Researcher: This site on an ArsC family transcriptional regulator from Spirochaetaceae mixes aspartates and lysines beside a loop rich in aromatic and nonpolar side chains. An antibody Fv has to accommodate both charges and cover that loop.

The target sequence is: MTPTIQIIGTKKCRDTRKADRFFRERGIQAYFVDLNERALSEGELENICRKLDPDALLDKDSQSYSKAGLAYMIYDPLQKVLKNPSLLKTPIVRFGKEVTIGLQPEIWKNWLDM

The starting Fv is: VH: EVQLVQSGAEVKKPGASVKVSCKASGYTFTYYLIYWVRQAPGQGLEWIGEINPDSGKTNFNEKFKSRATLTVDTSTSTAYLELSSLRSEDTAVYYCAREKAGMYWGQGTLVTVSS VL: DIQMTQSPSSLSASVGDRVTITCKASQNIDNGLAWFQQKPGKAPKGLIYSASNLLSGVPSRFSGSGSGTDFTLTISSLQPEDFATYYCQQGYGGPLTFGQGTKVEIK

The predicted pose of the binder on its target:
């Protein structure tokens, strides 16, 4: 059984739409998780960051990031995102145990053996 | 260990442009904002702007917005500041710094603008 | 933009003195303030983040206090290597802004 592509993001996020287009153009229907409908659990975020720097979770372009003053703080990025989901960088793309954060078409090509 | 290494000193004439490089090592370059700050001789620190190396998005101090360009090359983990239409008042040491309490500063690049 | 005002602009002190530098923000910045030390010809070095937390490797004679608009950096017993210029910086909101600096000179 081939793992499903899961795209986590919002419909308004331009990079989320680019990820969806990337897979559709290659004949793959990704499963979309709309963050406007539900937040990620602590367990989901832990699995996403298993092999990644947790600072990758943060959308440093967001107004929420600048208002929170995070550039000067030592904090747990996971806990910050749990408390304020608008800090989360999107899209998050999952393929079995593989995960990317942000727009990563070269990695997605490798997943698809292209 | 995190290091930011900047290009060497520059001497320029008024009206010219300068491009300062800042090569990062010891961390994932795209995960942290890069700030640019300058310090004129005998003066305090002045924020020029910032760039997110992942997206390329920039924010500028309004004073510099029309003359400053911030870019990155993620393949070499290098950030760049270009400042155009130089004036004598632009004589300063230019620093790059990585975010998180400004903990990691480059060594500075002296840019001298004189006729 | 949030303006940061330091005082004094300079001071003279002897080794062993207690030194206090203040920084006032033009609006509430909670604890979003850092303190930096800069020696001539060198890049700034971080001392304090989030108003009161010492960075790794910073001597315990340095301390920070305050929240909201009024902040203080204290050096409890000045050492020869502490003669430098000190800056506060807010990272709470908008463009990053610095205080004008406080030069600590040998008496």
């Amino acid at each position: 059984m081939t793992p499903t592509i899961q795209i986590i993001g919002t419909k308004k996020c331009r990079d989320t739409r680019k990820a969806d287009r990337f897979f559709r153009e290659r004949g793959i229907q990704a499963y979309f998780v709309d963050l406007n409908e539900r937040a990620l659990s602590e367990g989901e975020l832990e699995n996403i960051c298993r092999k990644l720097d947790p600072d990758a979770l943060l959308d440093k372009d967001s107004q929420s990031y600048s208002k929170a003053g995070l550039a000067y703080m030592i904090y747990d990025p996971l806990q910050k995102v749990l408390k304020n989901p608008s800090l989360l960088k999107t899209p998050i793309v999952r393929f079995g145990k593989e995960v990317t954060i942000g727009l990563q078409p070269e990695i997605w090509k490798n997943w698809l053996d292209m | 260990e995190v290091q930011l290494v900047q290009s060497g000193a520059e001497v320029k004439k008024p009206g010219a442009s300068v491009k300062v490089s800042c090569k990062a090592s010891g961390y994932t370059f795209t995960y942290y904002l890069i700030y640019w700050v300058r310090q004129a001789p005998g003066q305090g620190l002045e924020w020029i702007g910032e760039i997110n190396p992942d997206s390329g998005k920039t924010n500028f101090n309004e004073k510099f917005k029309s003359r400053a360009t911030l870019t990155v090359d993620t393949s070499t983990s290098t950030a760049y500041l270009e400042l155009s239409s130089l004036r004598s008042e632009d004589t300063a040491v230019y620093y790059c710094a990585r975010e998180k309490a400004g903990m990691y500063w480059g060594q500075g690049t002296l840019v001298t603008v004189s006729s | 933009d949030i303006q940061m005002t330091q005082s004094p602009s300079s001071l003279s002190a002897s080794v062993g003195d207690r030194v206090t530098i203040t920084c006032k923000a033009s609006q509430n910045i909670d604890n979003g303030l850092a303190w930096f030390q800069q020696k001539p010809g060198k890049a700034p070095k971080g001392l304090i983040y989030s108003a009161s937390n010492l960075l790794s490797g910073v001597p315990s004679r340095f301390s920070g206090s305050g929240s909201g608009t009024d902040f203080t950096l204290t050096i409890s017993s000045l050492q020869p290597e502490d003669f430098a210029t000190y800056y506060c910086q807010q990272g709470y909101g908008g463009p990053l802004t610095f205080g004008q600096g406080t030069k600590v000179e040998i008496k």

Modeller: All structures and outcomes here are computational predictions for the interface, not measurements. Numbering is sequential along each chain. Initially, heavy-chain loops meet the target's charged residues, while the light chain touches target Tyr72 and Ile74.

Researcher: Could arginine in place of heavy-chain Lys100 weaken the interaction?

Modeller: Unlikely; it is predicted to strengthen it. This CDR-H3 lysine forms a salt bridge with target Asp55 and hydrogen bonds with target Tyr75 and the Ala71 backbone. Arginine keeps these and adds a hydrogen bond to the target's Met73 backbone, plausibly because its guanidinium group offers more donors. This variant becomes the parent sequence.

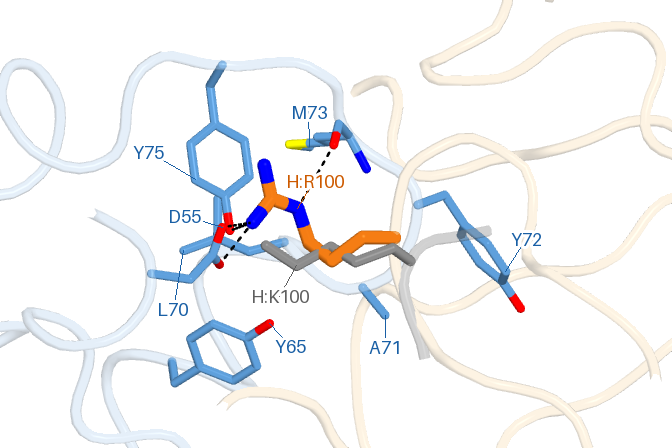
Arginine in place of heavy-chain Lys100 near target Asp55, Met73 and Tyr75, with the old side chain gray, the new orange and the target blue. Throughout, dashed lines are the polar contacts of just the one model drawn; some don't hold up in repeat predictions, and the text doesn't count them.

Researcher: With tryptophan in place of heavy-chain Tyr31, would the complex be more or less stable?

Modeller: Much less stable, by prediction. The CDR-H1 tyrosine rests against target Asp53 and Ala56, and its backbone hydrogen-bonds to target Lys60. The variant has no reliable modelled pose, so poor fit of the larger ring is only a guess.

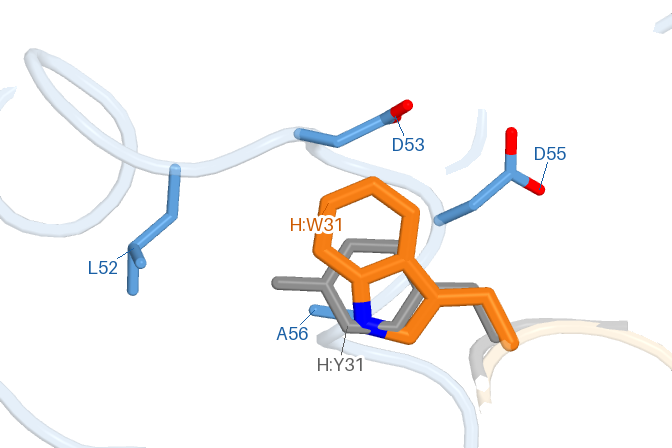
Tryptophan in place of heavy-chain Tyr31, near target Asp53 and Ala56.

Researcher: What verdict would you give asparagine in place of heavy-chain Ser55?

Modeller: Strongly unfavourable; predicted binding falls sharply. In CDR-H2, the serine donates a hydrogen bond to target Asp61. Asparagine is also a donor, but its longer reach may not suit the spacing. The resulting complex is too uncertain to check that.

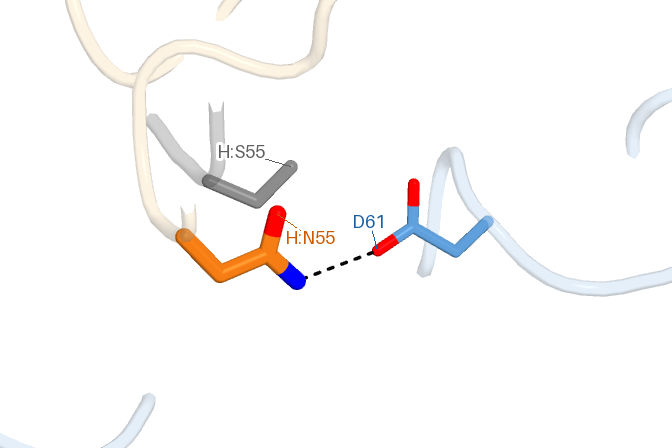
Asparagine in place of heavy-chain Ser55, near target Asp61.

Researcher: Could phenylalanine in place of heavy-chain Tyr31 weaken binding?

Modeller: Yes, the predicted loss is large. Phenylalanine retains the contacts with target Asp53, Ala56 and Lys60, though light-chain Tyr92 loses touch with target Gly69. That hardly explains the size of the drop. The missing hydroxyl may matter on this polar surface, but it has no identified partner.

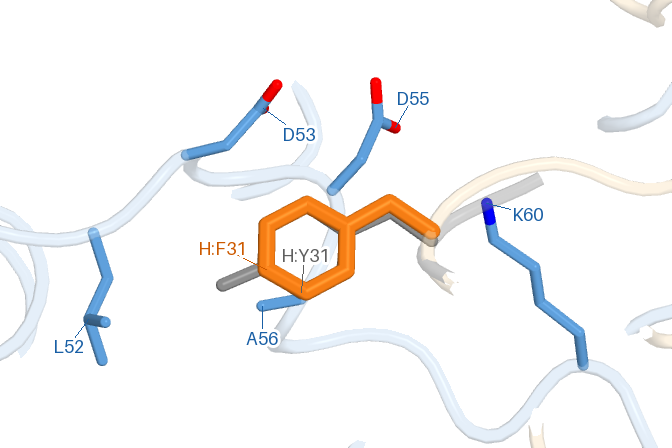
Phenylalanine in place of heavy-chain Tyr31, near target Asp53, Ala56 and Lys60.

Researcher: Would glutamate in place of light-chain Ser50 make the complex more or less stable?

Modeller: Less stable in the prediction. The CDR-L2 serine only grazes target Tyr72, Met73 and Ile74. Glutamate reaches the methionine, while light-chain Tyr92 loses contact with target Gly69. An unpaired carboxylate beside nonpolar residues probably costs more than the new contact returns.

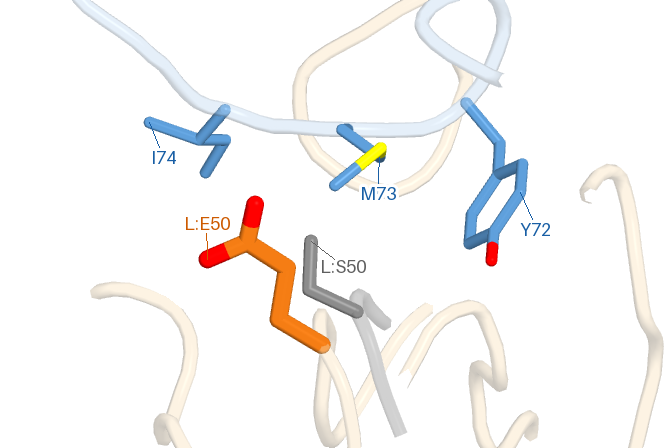
Glutamate in place of light-chain Ser50, near target Tyr72, Met73 and Ile74.

Researcher: How do you judge aspartate in place of heavy-chain Tyr31, with glutamate in place of heavy-chain Tyr32?

Modeller: Very unfavourable for predicted binding. Both tyrosines face the acidic patch around target Asp53 and Asp55, where Tyr32 supplies hydrogen bonding. No dependable pose emerges. Losing the rings and adding like charges could both hurt, and the mutations cannot be separated.

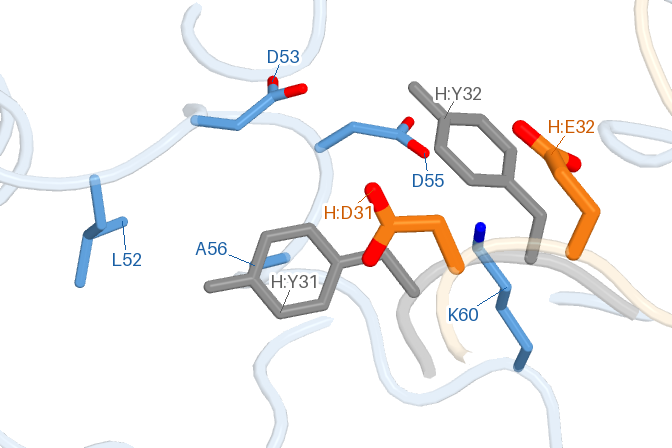
Aspartate and glutamate in place of heavy-chain Tyr31 and Tyr32, near target Asp53 and Asp55.

Researcher: Could arginine in place of heavy-chain Lys57, with leucine in place of light-chain Tyr92, weaken the interaction?

Modeller: Unlikely; the computed interaction strengthens. Like lysine, the CDR-H2 arginine lies against target Asp61 and hydrogen-bonds to its backbone. In CDR-L3, leucine gives up a backbone hydrogen bond with target Gly69 but touches both that glycine and target Ala68, small residues that may suit an aliphatic partner. Contact with target Tyr72 shifts from light-chain Ala34 to Leu96. Neither mutation earns the credit alone, and both enter the parent sequence.

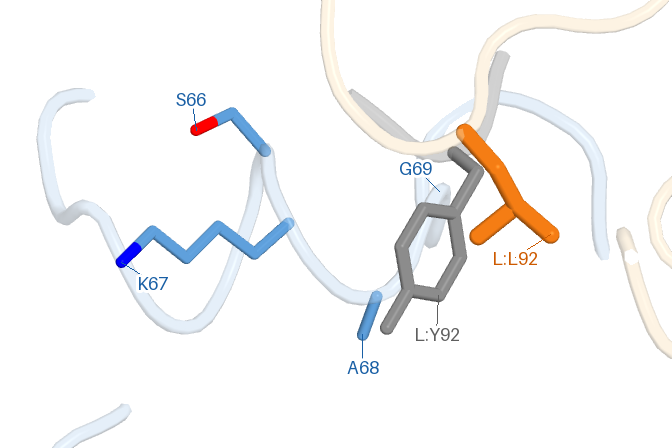
Leucine in place of light-chain Tyr92, near target Ala68 and Gly69.

Researcher: With leucine in place of light-chain Pro95, is the complex more or less stable?

Modeller: It is predicted to be more stable. Neither residue touches the target consistently, so contacts offer no explanation. Removing proline's backbone constraint might let CDR-L3 settle differently. The leucine is carried forward.

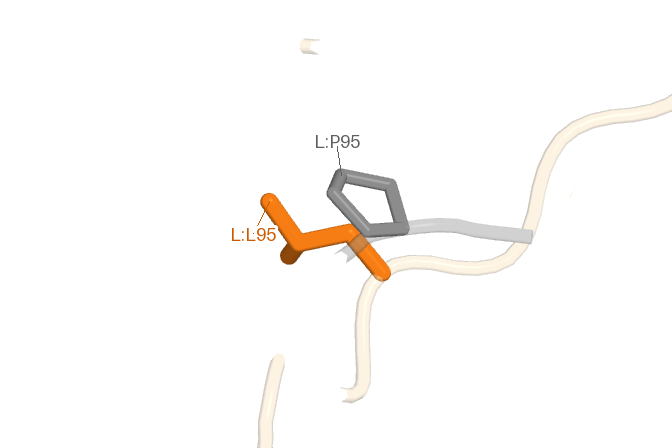
Leucine in place of light-chain Pro95, with no target residue near enough to draw.

Researcher: What is your verdict on glutamine in place of heavy-chain Asn52, with arginine in place of heavy-chain Glu99?

Modeller: Strongly unfavourable; expected binding drops steeply. In the parent sequence, Asn52 hydrogen-bonds to target Asp61, and Glu99 pairs with target Lys60 and hydrogen-bonds to target Tyr65. The variant cannot be placed with confidence. Arginine might repel the lysine, or the longer amide might miss the aspartate.

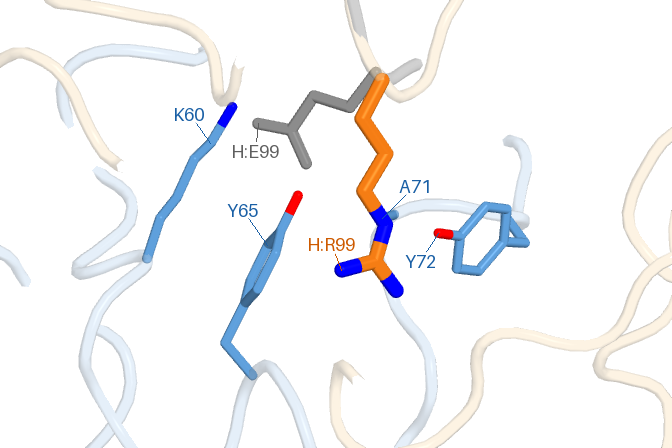
Arginine in place of heavy-chain Glu99, overlaid on the earlier design's pose near target Lys60 and Tyr65.

Researcher: Could phenylalanine in place of light-chain Tyr49, with lysine in place of light-chain Gly91, weaken binding?

Modeller: Yes, it likely weakens it greatly. Framework position 49 still touches target Ile74. The CDR-L3 glycine only skims the target, whereas lysine meets target Ala71 and Tyr72 and forms a backbone hydrogen bond with the latter. Heavy-chain Tyr32 loses packing against target Asp53. A bulky charge may be unwelcome here, though the lost tyrosine hydroxyl could also contribute.

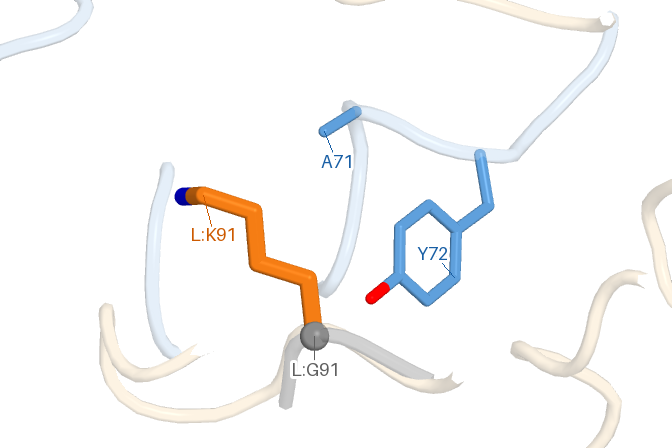
Lysine in place of light-chain Gly91, near target Ala71 and Tyr72.

Researcher: Would lysine in place of heavy-chain Arg57, with asparagine in place of light-chain Asp30, raise or lower stability?

Modeller: The modelled complex is about equally stable. Lysine makes the same contacts with target Asp61, and neither residue at CDR-L1 position 30 engages the target steadily. Either basic residue seems acceptable at heavy-chain 57. The parent sequence stays unchanged.

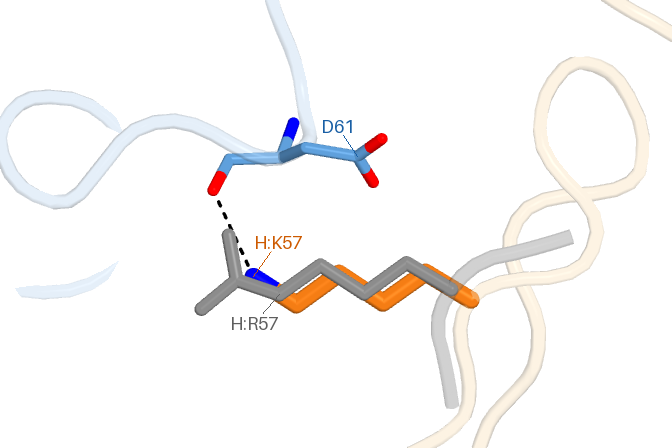
Lysine in place of heavy-chain Arg57, near target Asp61.

Researcher: How would you rate isoleucine in place of heavy-chain Arg100?

Modeller: Very unfavourable; predicted binding goes far down. Isoleucine only brushes the arginine's partners, losing the salt bridge to target Asp55 and the hydrogen bonds to the target's Ala71 and Met73 backbone. A short, branched hydrocarbon apparently lacks the reach and polarity needed.

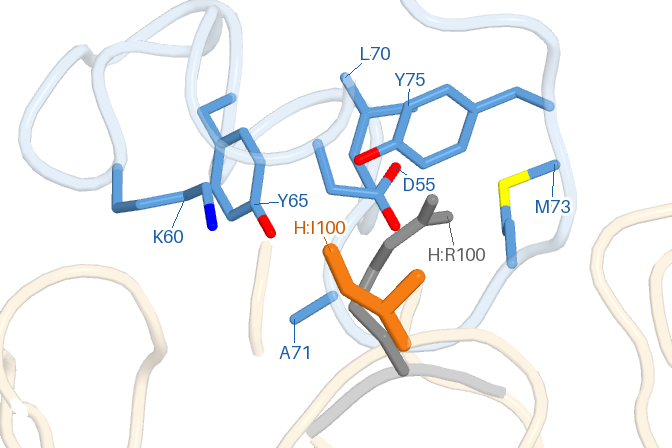
Isoleucine in place of heavy-chain Arg100, near target Asp55, Ala71, Met73 and Tyr75.

Researcher: Could asparagine in place of heavy-chain Arg100 weaken the interaction?

Modeller: Yes, it is expected to weaken it. Asparagine hydrogen-bonds to target Tyr75 and the backbone of target Leu70 and Met73, while heavy-chain Ala101 takes over the backbone bond to target Ala71. The salt bridge to target Asp55 is gone, however, and neutral hydrogen bonds seem not to make up for it.

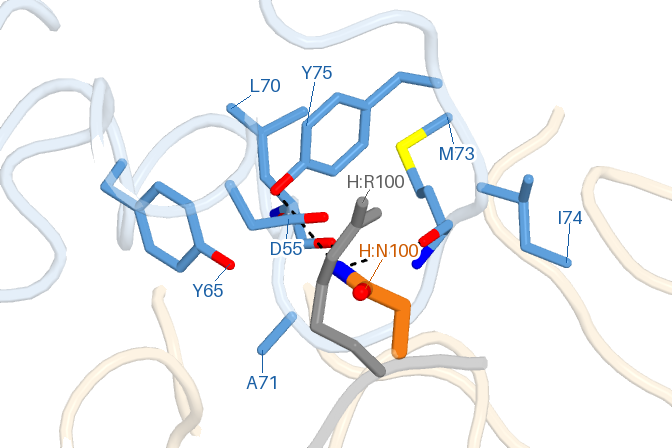
Asparagine in place of heavy-chain Arg100, near target Asp55, Leu70, Met73 and Tyr75.

Researcher: Is the complex more or less stable with phenylalanine in place of heavy-chain Arg100?

Modeller: Far less stable, as computed. The ring lies against target Met73 and Tyr75, and the backbone bond to target Ala71 survives. But the salt bridge disappears, and heavy-chain Tyr32 loses its hold on target Asp53. Both nonpolar replacements cost more than asparagine does, suggesting that side-chain hydrogen bonding matters alongside charge.

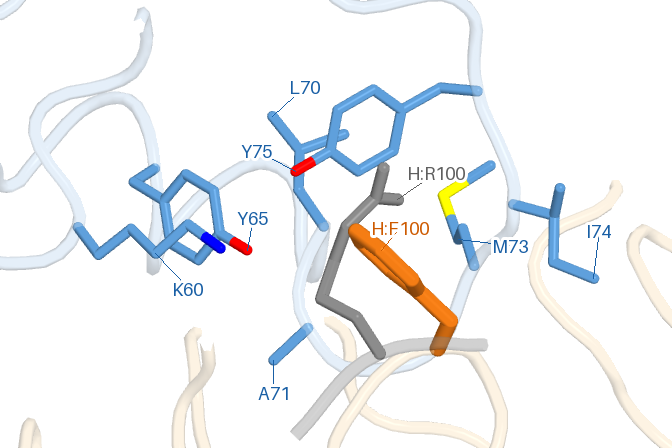
Phenylalanine in place of heavy-chain Arg100, near target Ala71, Met73 and Tyr75.

Researcher: What verdict goes to valine in place of light-chain Tyr49, with glutamate in place of light-chain Gly91?

Modeller: Strongly unfavourable; modelled binding falls a long way. Valine still touches target Ile74, and glutamate meets target Tyr72. Yet heavy-chain Arg57 and Arg100 lose their hydrogen bonds to the backbone of target Asp61 and Met73, respectively. Either charge at light-chain 91 accompanies a large loss, which may mean crowding, but both variants also replace Tyr49.

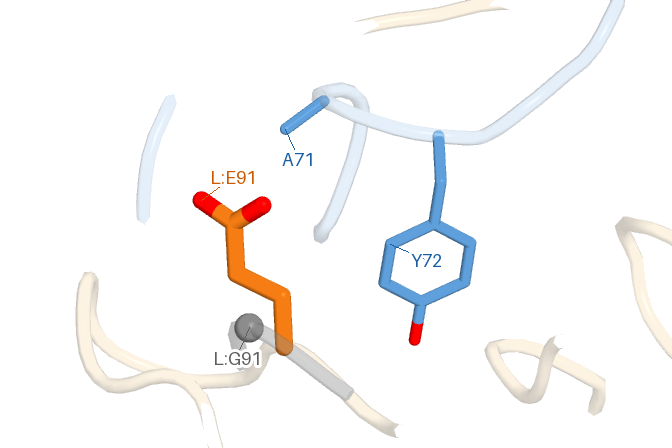
Glutamate in place of light-chain Gly91, near target Ala71 and Tyr72.

Researcher: Could asparagine in place of heavy-chain Tyr32, with proline in place of heavy-chain Ser55, weaken binding?

Modeller: Yes, severely, according to the prediction. Asparagine hydrogen-bonds to target Asp55 but loses the tyrosine's packing and its bond to target Asp53. Proline cannot donate serine's hydrogen bond to target Asp61. Heavy-chain Arg57 switches to a salt bridge with that aspartate, while heavy-chain Asp54 loses its own with target Lys89. Either mutation could be responsible.

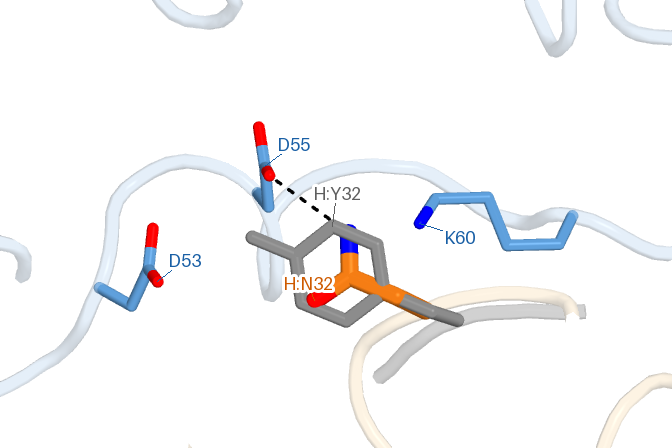
Asparagine in place of heavy-chain Tyr32, near target Asp53 and Asp55.

Researcher: Would serine in place of heavy-chain Glu99 leave the complex more or less stable?

Modeller: About equally stable, by prediction. Serine still touches target Ala71 but loses the salt bridge to target Lys60 and the hydrogen bond to target Tyr65. New contacts may compensate: heavy-chain Arg100 rests against target Asp55 and Pro77, and light-chain Gly94 forms a backbone bond with target Ser66. This salt bridge looks dispensable, though the parent sequence keeps glutamate.

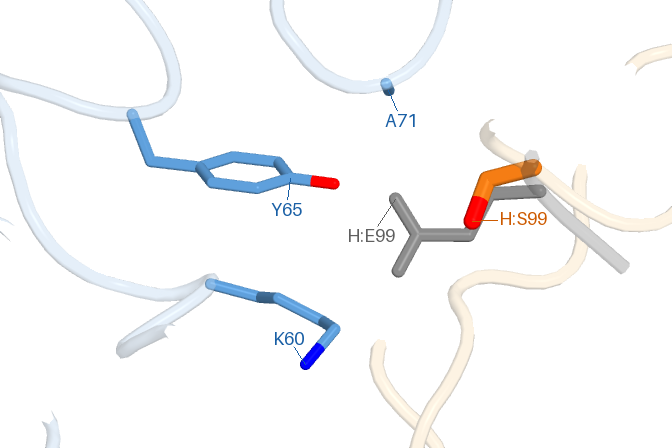
Serine in place of heavy-chain Glu99, near target Lys60, Tyr65 and Ala71.

Researcher: How do you judge lysine in place of heavy-chain Arg57, with asparagine in place of heavy-chain Arg100?

Modeller: Unfavourable; predicted binding goes down. Lysine preserves the contacts with target Asp61. Asparagine again bonds to target Leu70, Met73 and Tyr75 but forfeits the salt bridge to target Asp55. Since asparagine alone gives a similar decline, it is the likelier cause.

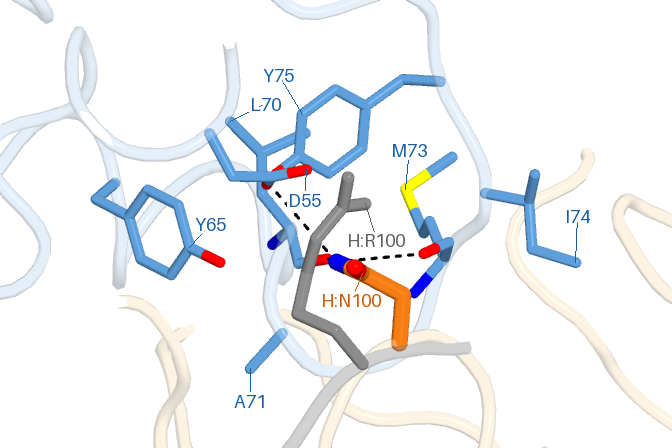
Asparagine in place of heavy-chain Arg100, near target Asp55, Leu70, Met73 and Tyr75.

Researcher: Which design comes out best overall?

Modeller: The one with heavy-chain Arg57 and Arg100 and light-chain Leu92 and Leu95. It is predicted to bind far better than the starting Fv, with a confidently modelled interface.

Its sequence is: VH: EVQLVQSGAEVKKPGASVKVSCKASGYTFTYYLIYWVRQAPGQGLEWIGEINPDSGRTNFNEKFKSRATLTVDTSTSTAYLELSSLRSEDTAVYYCARERAGMYWGQGTLVTVSS VL: DIQMTQSPSSLSASVGDRVTITCKASQNIDNGLAWFQQKPGKAPKGLIYSASNLLSGVPSRFSGSGSGTDFTLTISSLQPEDFATYYCQQGLGGLLTFGQGTKVEIK

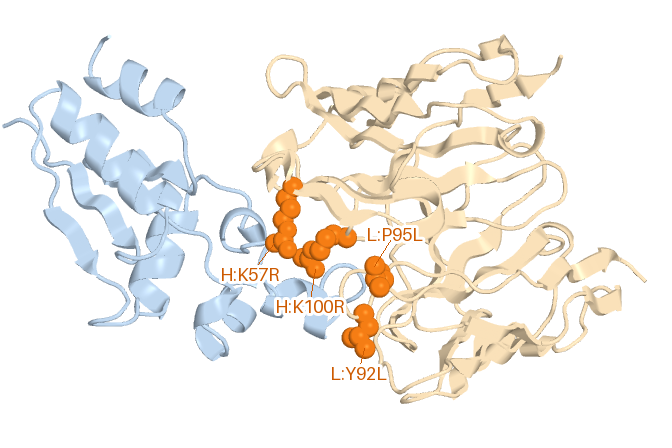
The final complex, with the target pale blue, the binder pale orange and side chains that differ from the start as orange spheres.

Researcher: What does this target want from a binder?

Modeller: The predictions favour a long, positive hydrogen-bond donor at heavy-chain 100, preferably arginine, linking target Asp55 to the loop around Met73. They favour heavy-chain Tyr31 and Tyr32 over the acidic patch, with position 31 rejecting even other aromatics. Around target Asp61, they support keeping heavy-chain Asn52 and Ser55, with arginine or lysine at 57, although Asn52 and Tyr32 change only in paired variants. Heavy-chain 99 can be glutamate or serine.

In the light chain, they favour leucine at 95 and, less certainly, at 92, with Gln89 and Leu96 against target Tyr72 and Tyr49 against target Ile74. They argue against nonpolar residues at heavy-chain 100, acids facing the target's aspartates, glutamate at light-chain 50 and, tentatively, bulky charges at light-chain 91. Extra contacts alone do not promise better predicted binding when the chemistry is mismatched.